# Minibinder variants against a Brachyspira hyodysenteriae TPR protein

The target is a putative TPR domain-containing protein from Brachyspira hyodysenteriae; the sequence shown may be one domain of it.

Target sequence: MLKKAIKLNNNDYSIYNWLGCAYFENKDFINAEKIFKKSIELNADNPSNYHFLGRIYRENKDFNKSKDYFKQAIKKANENLSKQIDIENSTNILGISYYFTQDYNKTIEILDEALKINENEYLYLYIGKSYKELKNTEKAKESFNNSLKINNNFYEARKELENLN

Starting minibinder, 84 residues: VDEKDRKVLISFARRLAEELEEAGDEEDIPPELRVEAEFLKRELRELIEDVRGDSPEYASQAFDLGGDLSRFFSKVRRWRRARR

Backbone model:
Amino acid sequence: MLKKAIKLNNNDYSIYNWLGCAYFENKDFINAEKIFKKSIELNADNPSNYHFLGRIYRENKDFNKSKDYFKQAIKKANENLSKQIDIENSTNILGISYYFTQDYNKTIEILDEALKINENEYLYLYIGKSYKELKNTEKAKESFNNSLKINNNFYEARKELENLN
Amino acid sequence: VDEKDRKVLISFARRLAEELEEAGDEEDIPPELRVEAEFLKRELRELIEDVRGDSPEYASQAFDLGGDLSRFFSKVRRWRRARR
């Protein structure tokens, strides 16, 4: 299974971004948080660092800090897009961060545009999760199936599809 | 970057090497992608050794290799989708 940072086409491949992703995947959220904060100190403009901090605080049930970090990820992604830099990563992070702020229609709109740039099984996953939250089971199933067409071994999409059946 | 961080990096790089091997071994994969997977596996093994030795160059190696890995897996995803 591909690592989330690399799968999202993250253009910040500094050692701290690698470390943060590695700790996050291992569910070592204490160390992941420490490392992503260091990564921000070295590169404040990568929205992925803020996005993953949002994910970490969500895991720790600090929903206020989680939402604040997702808003910072959205802000940084929009700034990058306005400058026409880091387009693929910023579009992906923007759409996925909107999912975590419960802006499901925005997630679908932005990730549909991101799919025109480069298909990614995570894009279809979050489109499907957004349709699920909007109670559109038919489009949720279709999206999860499209995710599996890109990567048949994508356990997360398969699990979501199973839960809808 | 301390010794614990280096161990975590090595474990992460090994998992990436396993994903490259799985991708390169997929039925009907284009030969150019199989060759690229083998090359990137070699680059990951070199990175692992340099991280173990605490070589001053491994941060730069990881940066370059991360970009190559991202582009490779994007190609694999596009091929998988087009096939299906």

Every structure here is a computed model, and every outcome is a predicted change in binding, not a measured one.

1. The first variant carries one substitution, Arg84Lys, in the loop at the binder's C-terminal end. It is predicted to be neutral, so the starting design remains the current lead. Arg84 only grazes target Lys149, whereas Lys84 packs against it and its side chain hydrogen-bonds to that residue's backbone. The new contact brings no predicted gain, perhaps because either side chain puts a positive charge beside a positively charged lysine.

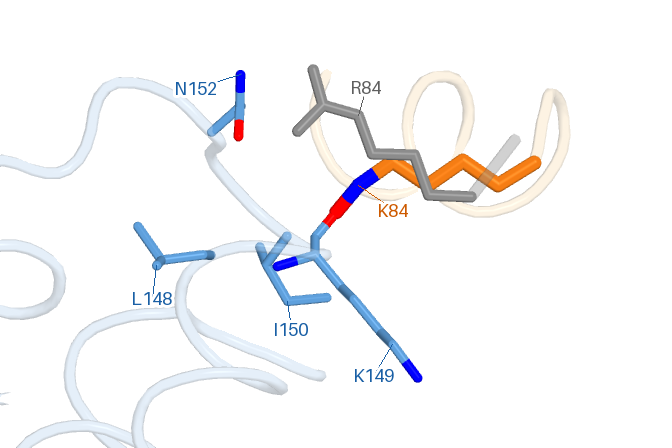
Arg84Lys near target residues Leu148, Lys149, Ile150 and Asn152, with the old side chain in gray, the new one in orange and the target's residues in blue. Dashes in these pictures mark polar contacts in a single prediction; the discussion ignores those that don't recur across predictions.

2. The next variant combines Arg15Tyr in helix 1 with Ala59Lys in helix 3. The pair is strongly disfavored by the calculation, and the current lead is unchanged. In the lead, Arg15 forms a salt bridge with target Glu25 and a hydrogen bond with Asn26, while Ala59 packs on Ile15. The variant has no reliable modelled complex, so its new contacts cannot be read. Tyr15 cannot replace the salt bridge, which may contribute, but the two effects are not separated.

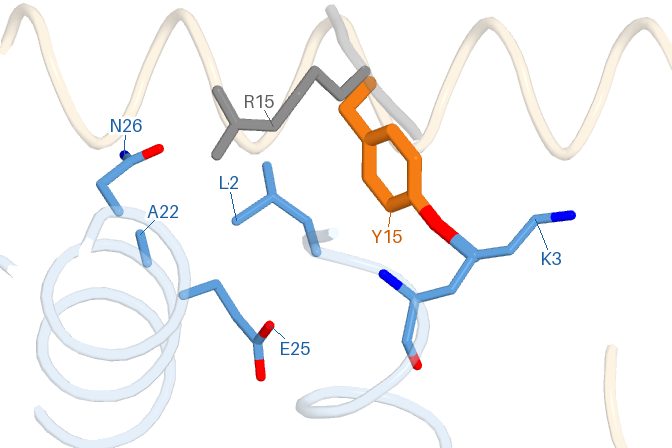
Arg15Tyr near target residues Leu2, Lys3, Ala22, Glu25 and Asn26.

3. This variant pairs Asp5Tyr in helix 1 with Arg80Met in helix 3. It is expected to be a much weaker binder than the current lead, which stays in place. Asp5 packs on target Leu19 and hydrogen-bonds to Tyr23; Arg80 lies against Ile150 at the other end of the site. Replacing Asp5 with a bulky, uncharged tyrosine may disturb the first of these contacts, but the model gives no dependable placement, and either substitution could be responsible.

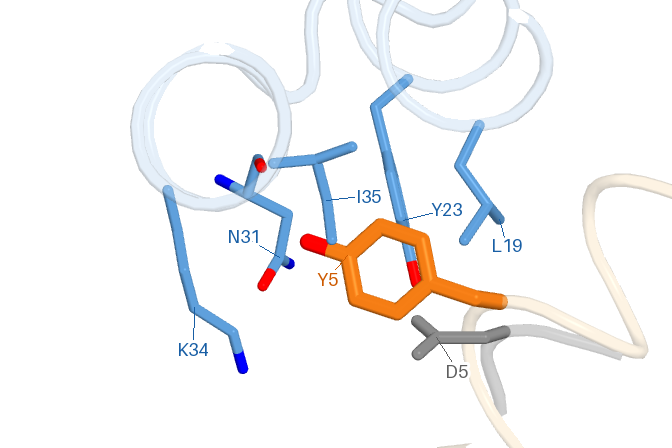
Asp5Tyr, laid onto the earlier design's pose, near target residues Leu19, Tyr23, Asn31, Lys34 and Ile35.

4. Here Phe12Met in helix 1 is combined with Phe73Glu in helix 3. The combination is predicted to be deleterious, and the starting design is still the current lead. Phe12 packs on target Lys3, Trp18 and Ala22, while Phe73 makes no lasting contact with the target. Methionine is greasy but not aromatic, which may suit the place beside Trp18 less well. That remains a tentative reading, since the modelled pose is uncertain and Phe73 changes too.

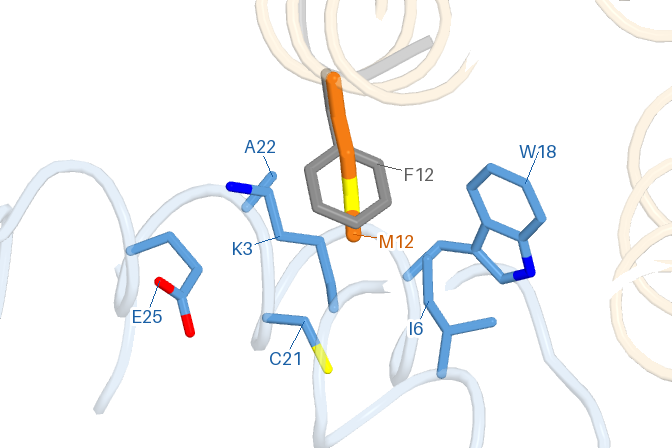
Phe12Met near target residues Lys3, Ile6, Trp18, Cys21, Ala22 and Glu25.

5. Two substitutions come together in this variant, Glu19Phe in helix 1 and Phe73Asn in helix 3. They are tolerated by the calculation, with no meaningful change, and are not carried forward. Glu19 packs on target Leu2, a contact that Phe19 does not keep; residue 73 has no stable target contact before or after. The likely reading is that the Leu2 contact contributes little to the predicted binding.

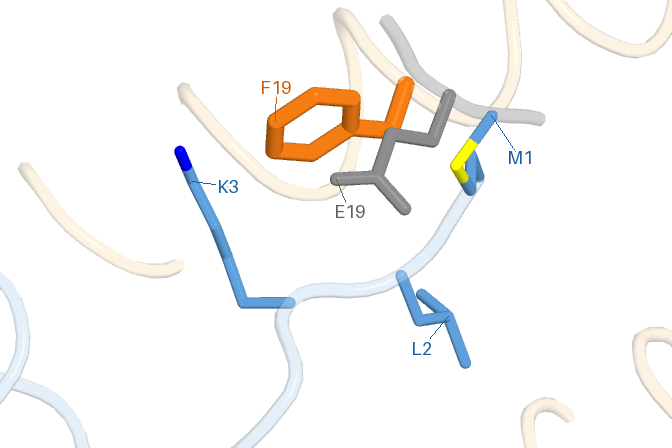
Glu19Phe near target residues Met1, Leu2 and Lys3.

6. The substitutions in this variant are Phe63Ile and Arg81Phe, both in helix 3. Together they are predicted to be advantageous, and the variant carrying both becomes the current lead. Residue 63 shifts from packing on target Tyr13 to packing on Ser14. At 81, arginine's salt bridge with Glu119 gives way to broader packing on Glu119, Tyr124, Asn146, Lys149 and Ile150, plus a hydrogen bond from the binder's backbone to Lys149. An aromatic ring probably suits this partly greasy surface, though the pair alone does not show which substitution matters.

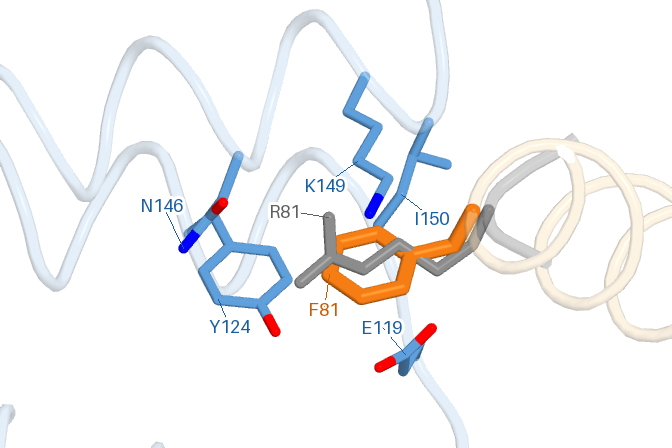
Arg81Phe near target residues Glu119, Tyr124, Asn146, Lys149 and Ile150.

7. A single substitution follows, Leu9Val in helix 1. It is expected to reduce affinity greatly, and the current lead holds. Leu9 sits among target Ile15, Trp18 and Leu19, a thoroughly hydrophobic setting. Valine is also hydrophobic but smaller, so it may fill that space less completely. With no trustworthy pose for the variant, the lost packing cannot be seen directly.

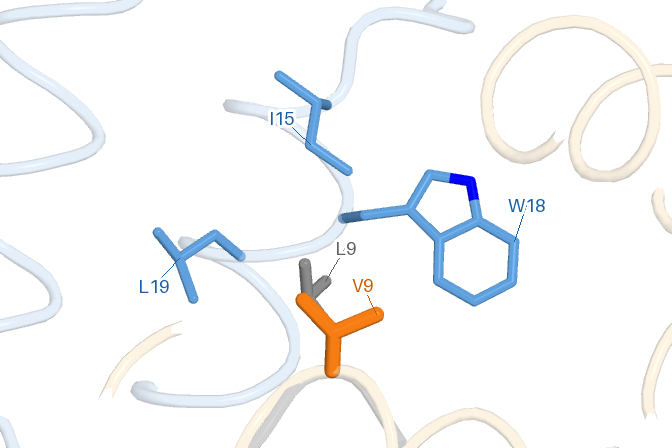
Leu9Val near target residues Ile15, Trp18 and Leu19.

8. Position 12 in helix 1 changes again, this time alone, as Phe12Ile. The calculation strongly disfavors it, and the current lead keeps its phenylalanine. Phe12 now packs on target Trp18, Ala22 and Glu25. Isoleucine keeps the greasy character but loses the flat ring, which is a plausible reason for the predicted loss; the variant's own pose is too uncertain to confirm it.

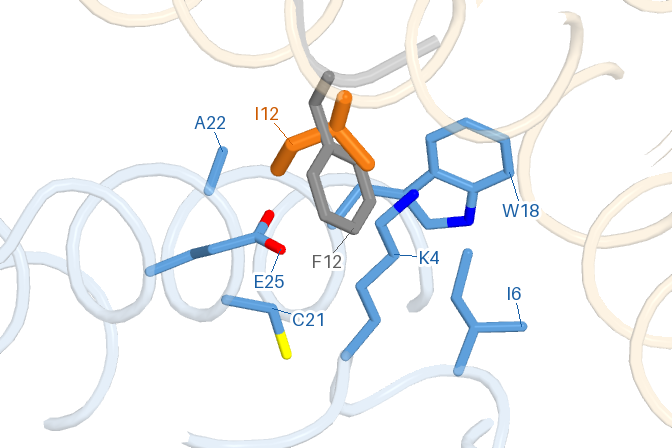
Phe12Ile, laid onto the earlier design's pose, near target residues Lys4, Ile6, Trp18, Cys21, Ala22 and Glu25.

9. Arg15Ala tests position 15 of helix 1 by itself. It is predicted to be damaging, and the current lead retains Arg15. The arginine's salt bridge with target Glu25 disappears, and Ala15 makes no lasting contact in its place. A hydrogen bond from the backbone of binder Ala62 to target Trp18 is lost as well. The simplest inference is that Glu25 is left without its positively charged partner.

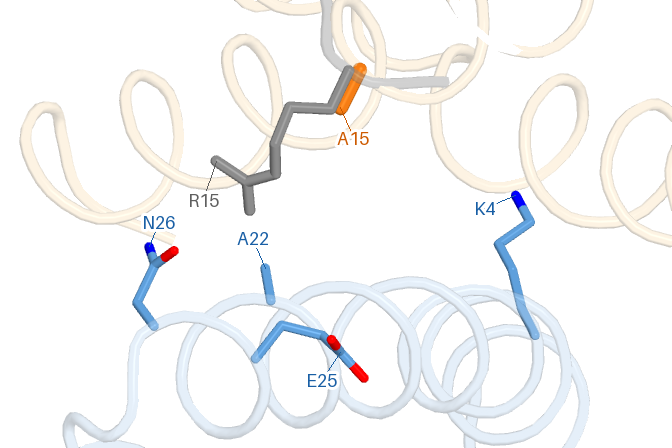
Arg15Ala near target residues Lys4, Ala22, Glu25 and Asn26.

10. The substitution Phe81Arg restores the original residue in helix 3 while leaving Ile63 in place. The result is expected to be a much weaker binder, so Phe81 stays in the current lead. Arg81 recovers the salt bridge with target Glu119 but gives up packing on Tyr124, Asn146, Lys149 and Ile150, along with the backbone hydrogen bond to Lys149. Binder Arg80 also loses its packing on Ile150. With Ile63 held constant, the preference can be assigned to Phe81, probably for its broader nonpolar contact.

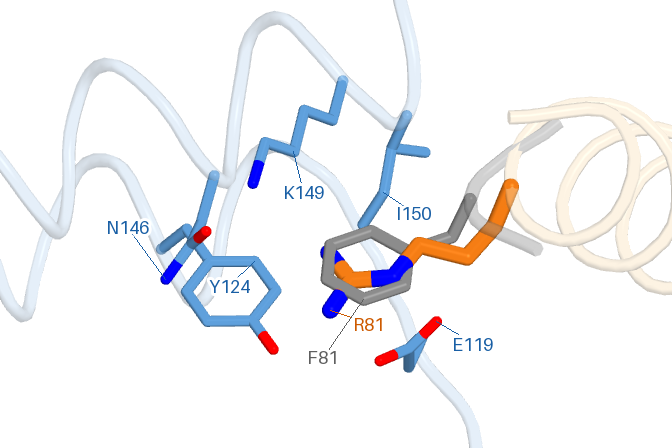
Phe81Arg near target residues Glu119, Tyr124, Asn146, Lys149 and Ile150.

11. The C-terminal loop is revisited with Arg84Asn. This substitution is predicted to be beneficial, and the current lead now carries Asn84 alongside Ile63 and Phe81. Arg84 packs on target Lys149 despite their like charges; Asn84 keeps the packing without the charge. Relief of that repulsion is a reasonable explanation, and it agrees with the neutral result for Lys84, which stays positive.

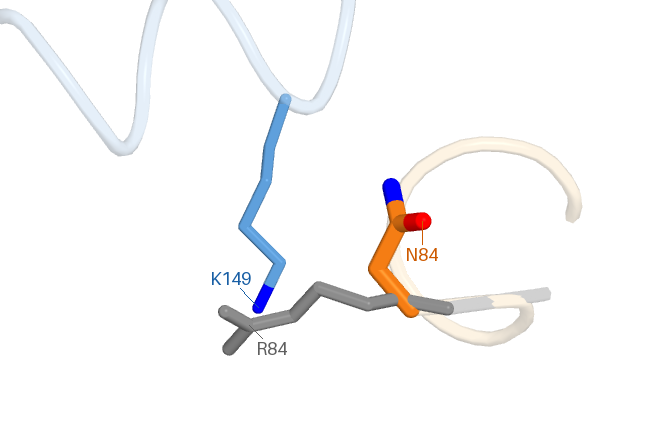
Arg84Asn near target residue Lys149.

12. Phe12Tyr is the next substitution in helix 1. It is predicted to be neutral, and the current lead keeps Phe12. Both side chains pack on target Trp18, Ala22 and Glu25. Tyrosine retains the aromatic ring and adds a hydroxyl, which appears neither to help nor to hurt.

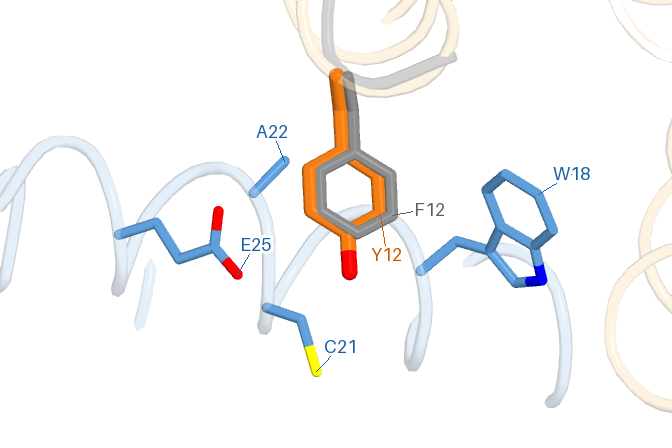
Phe12Tyr near target residues Trp18, Cys21, Ala22 and Glu25.

13. In helix 3, Ala59Tyr is tried alone. The calculation favors it, and Tyr59 joins the current lead. Ala59 has only a marginal contact with target Asp12, whereas Tyr59 packs on Ile15. Binder Leu44, in helix 2, also gains packing on Trp18. The larger aromatic side chain probably covers nonpolar surface that alanine is too small to reach.

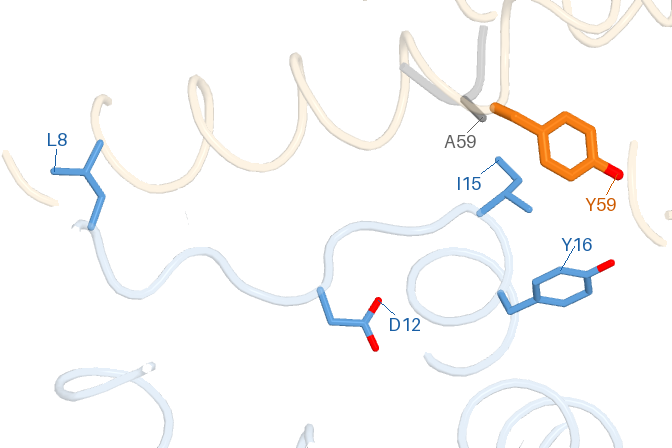
Ala59Tyr near target residues Leu8, Asp12, Ile15 and Tyr16.

14. Lys4Leu in helix 1 is paired with Asn84Trp in the C-terminal loop. The pair is expected to reduce affinity severely, and the current lead keeps Lys4 and Asn84. Lys4 hydrogen-bonds to target Asn31, which a leucine side chain cannot do. Asn84 packs on Lys149 and its side chain hydrogen-bonds to that residue's backbone. The variant's pose is unreliable, and the loss cannot be divided between the two positions.

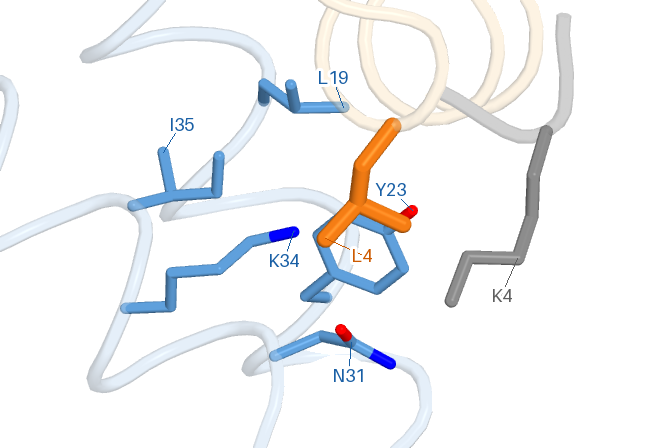
Lys4Leu, laid onto the earlier design's pose, near target residues Leu19, Tyr23, Asn31, Lys34 and Ile35.

15. Gly66Leu places a large side chain in the middle of helix 3. It is predicted to be strongly deleterious, and the current lead keeps Gly66. The glycine makes only a slight contact with target Trp18. Leucine is hydrophobic, but it probably needs more room than this close approach allows; no dependable pose is available to check.

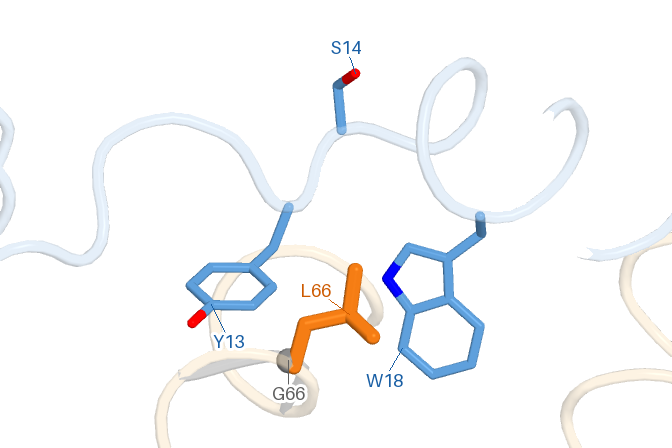
Gly66Leu, laid onto the earlier design's pose, near target residues Tyr13, Ser14 and Trp18.

The best design overall is the lead from variant 13, with Ala59Tyr, Phe63Ile, Arg81Phe and Arg84Asn. It is predicted to be a far stronger binder than the starting design.

Final design: VDEKDRKVLISFARRLAEELEEAGDEEDIPPELRVEAEFLKRELRELIEDVRGDSPEYYSQAIDLGGDLSRFFSKVRRWRFARN

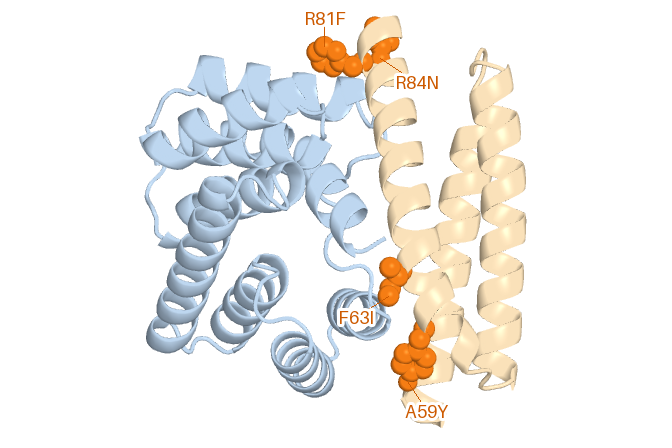
The whole final complex, with the target in pale blue, the binder in pale orange and the side chains that differ from the start as orange spheres.

## What this target wants from a binder

The predictions favor a nonpolar surface built around target Trp18, with Ile15 and Leu19 beside it. Position 9 wants leucine; even valine is disfavored. Position 12 wants an aromatic ring, with phenylalanine and tyrosine equivalent and isoleucine disfavored. Leu16, Leu44, Leu47 and Leu69 also pack on Trp18, but none of them is varied here. Tyrosine at 59 adds cover over Ile15, while position 66 should stay glycine.

Around this core, position 15 favors arginine to pair with target Glu25. Lys4 and Asp5 are best kept for their hydrogen bonds to Asn31 and Tyr23, though each is tested only alongside another substitution.

At the far end of the site, position 81 favors phenylalanine over arginine, across Glu119, Tyr124, Lys149 and Ile150. Beside Lys149, position 84 favors a small, uncharged polar residue, asparagine, over a positive one; tryptophan there is tested only in a failing pair. The separate effect of Ile63 is unknown. Positions 19 and 73 seem to offer little, since changing both together is predicted to be neutral.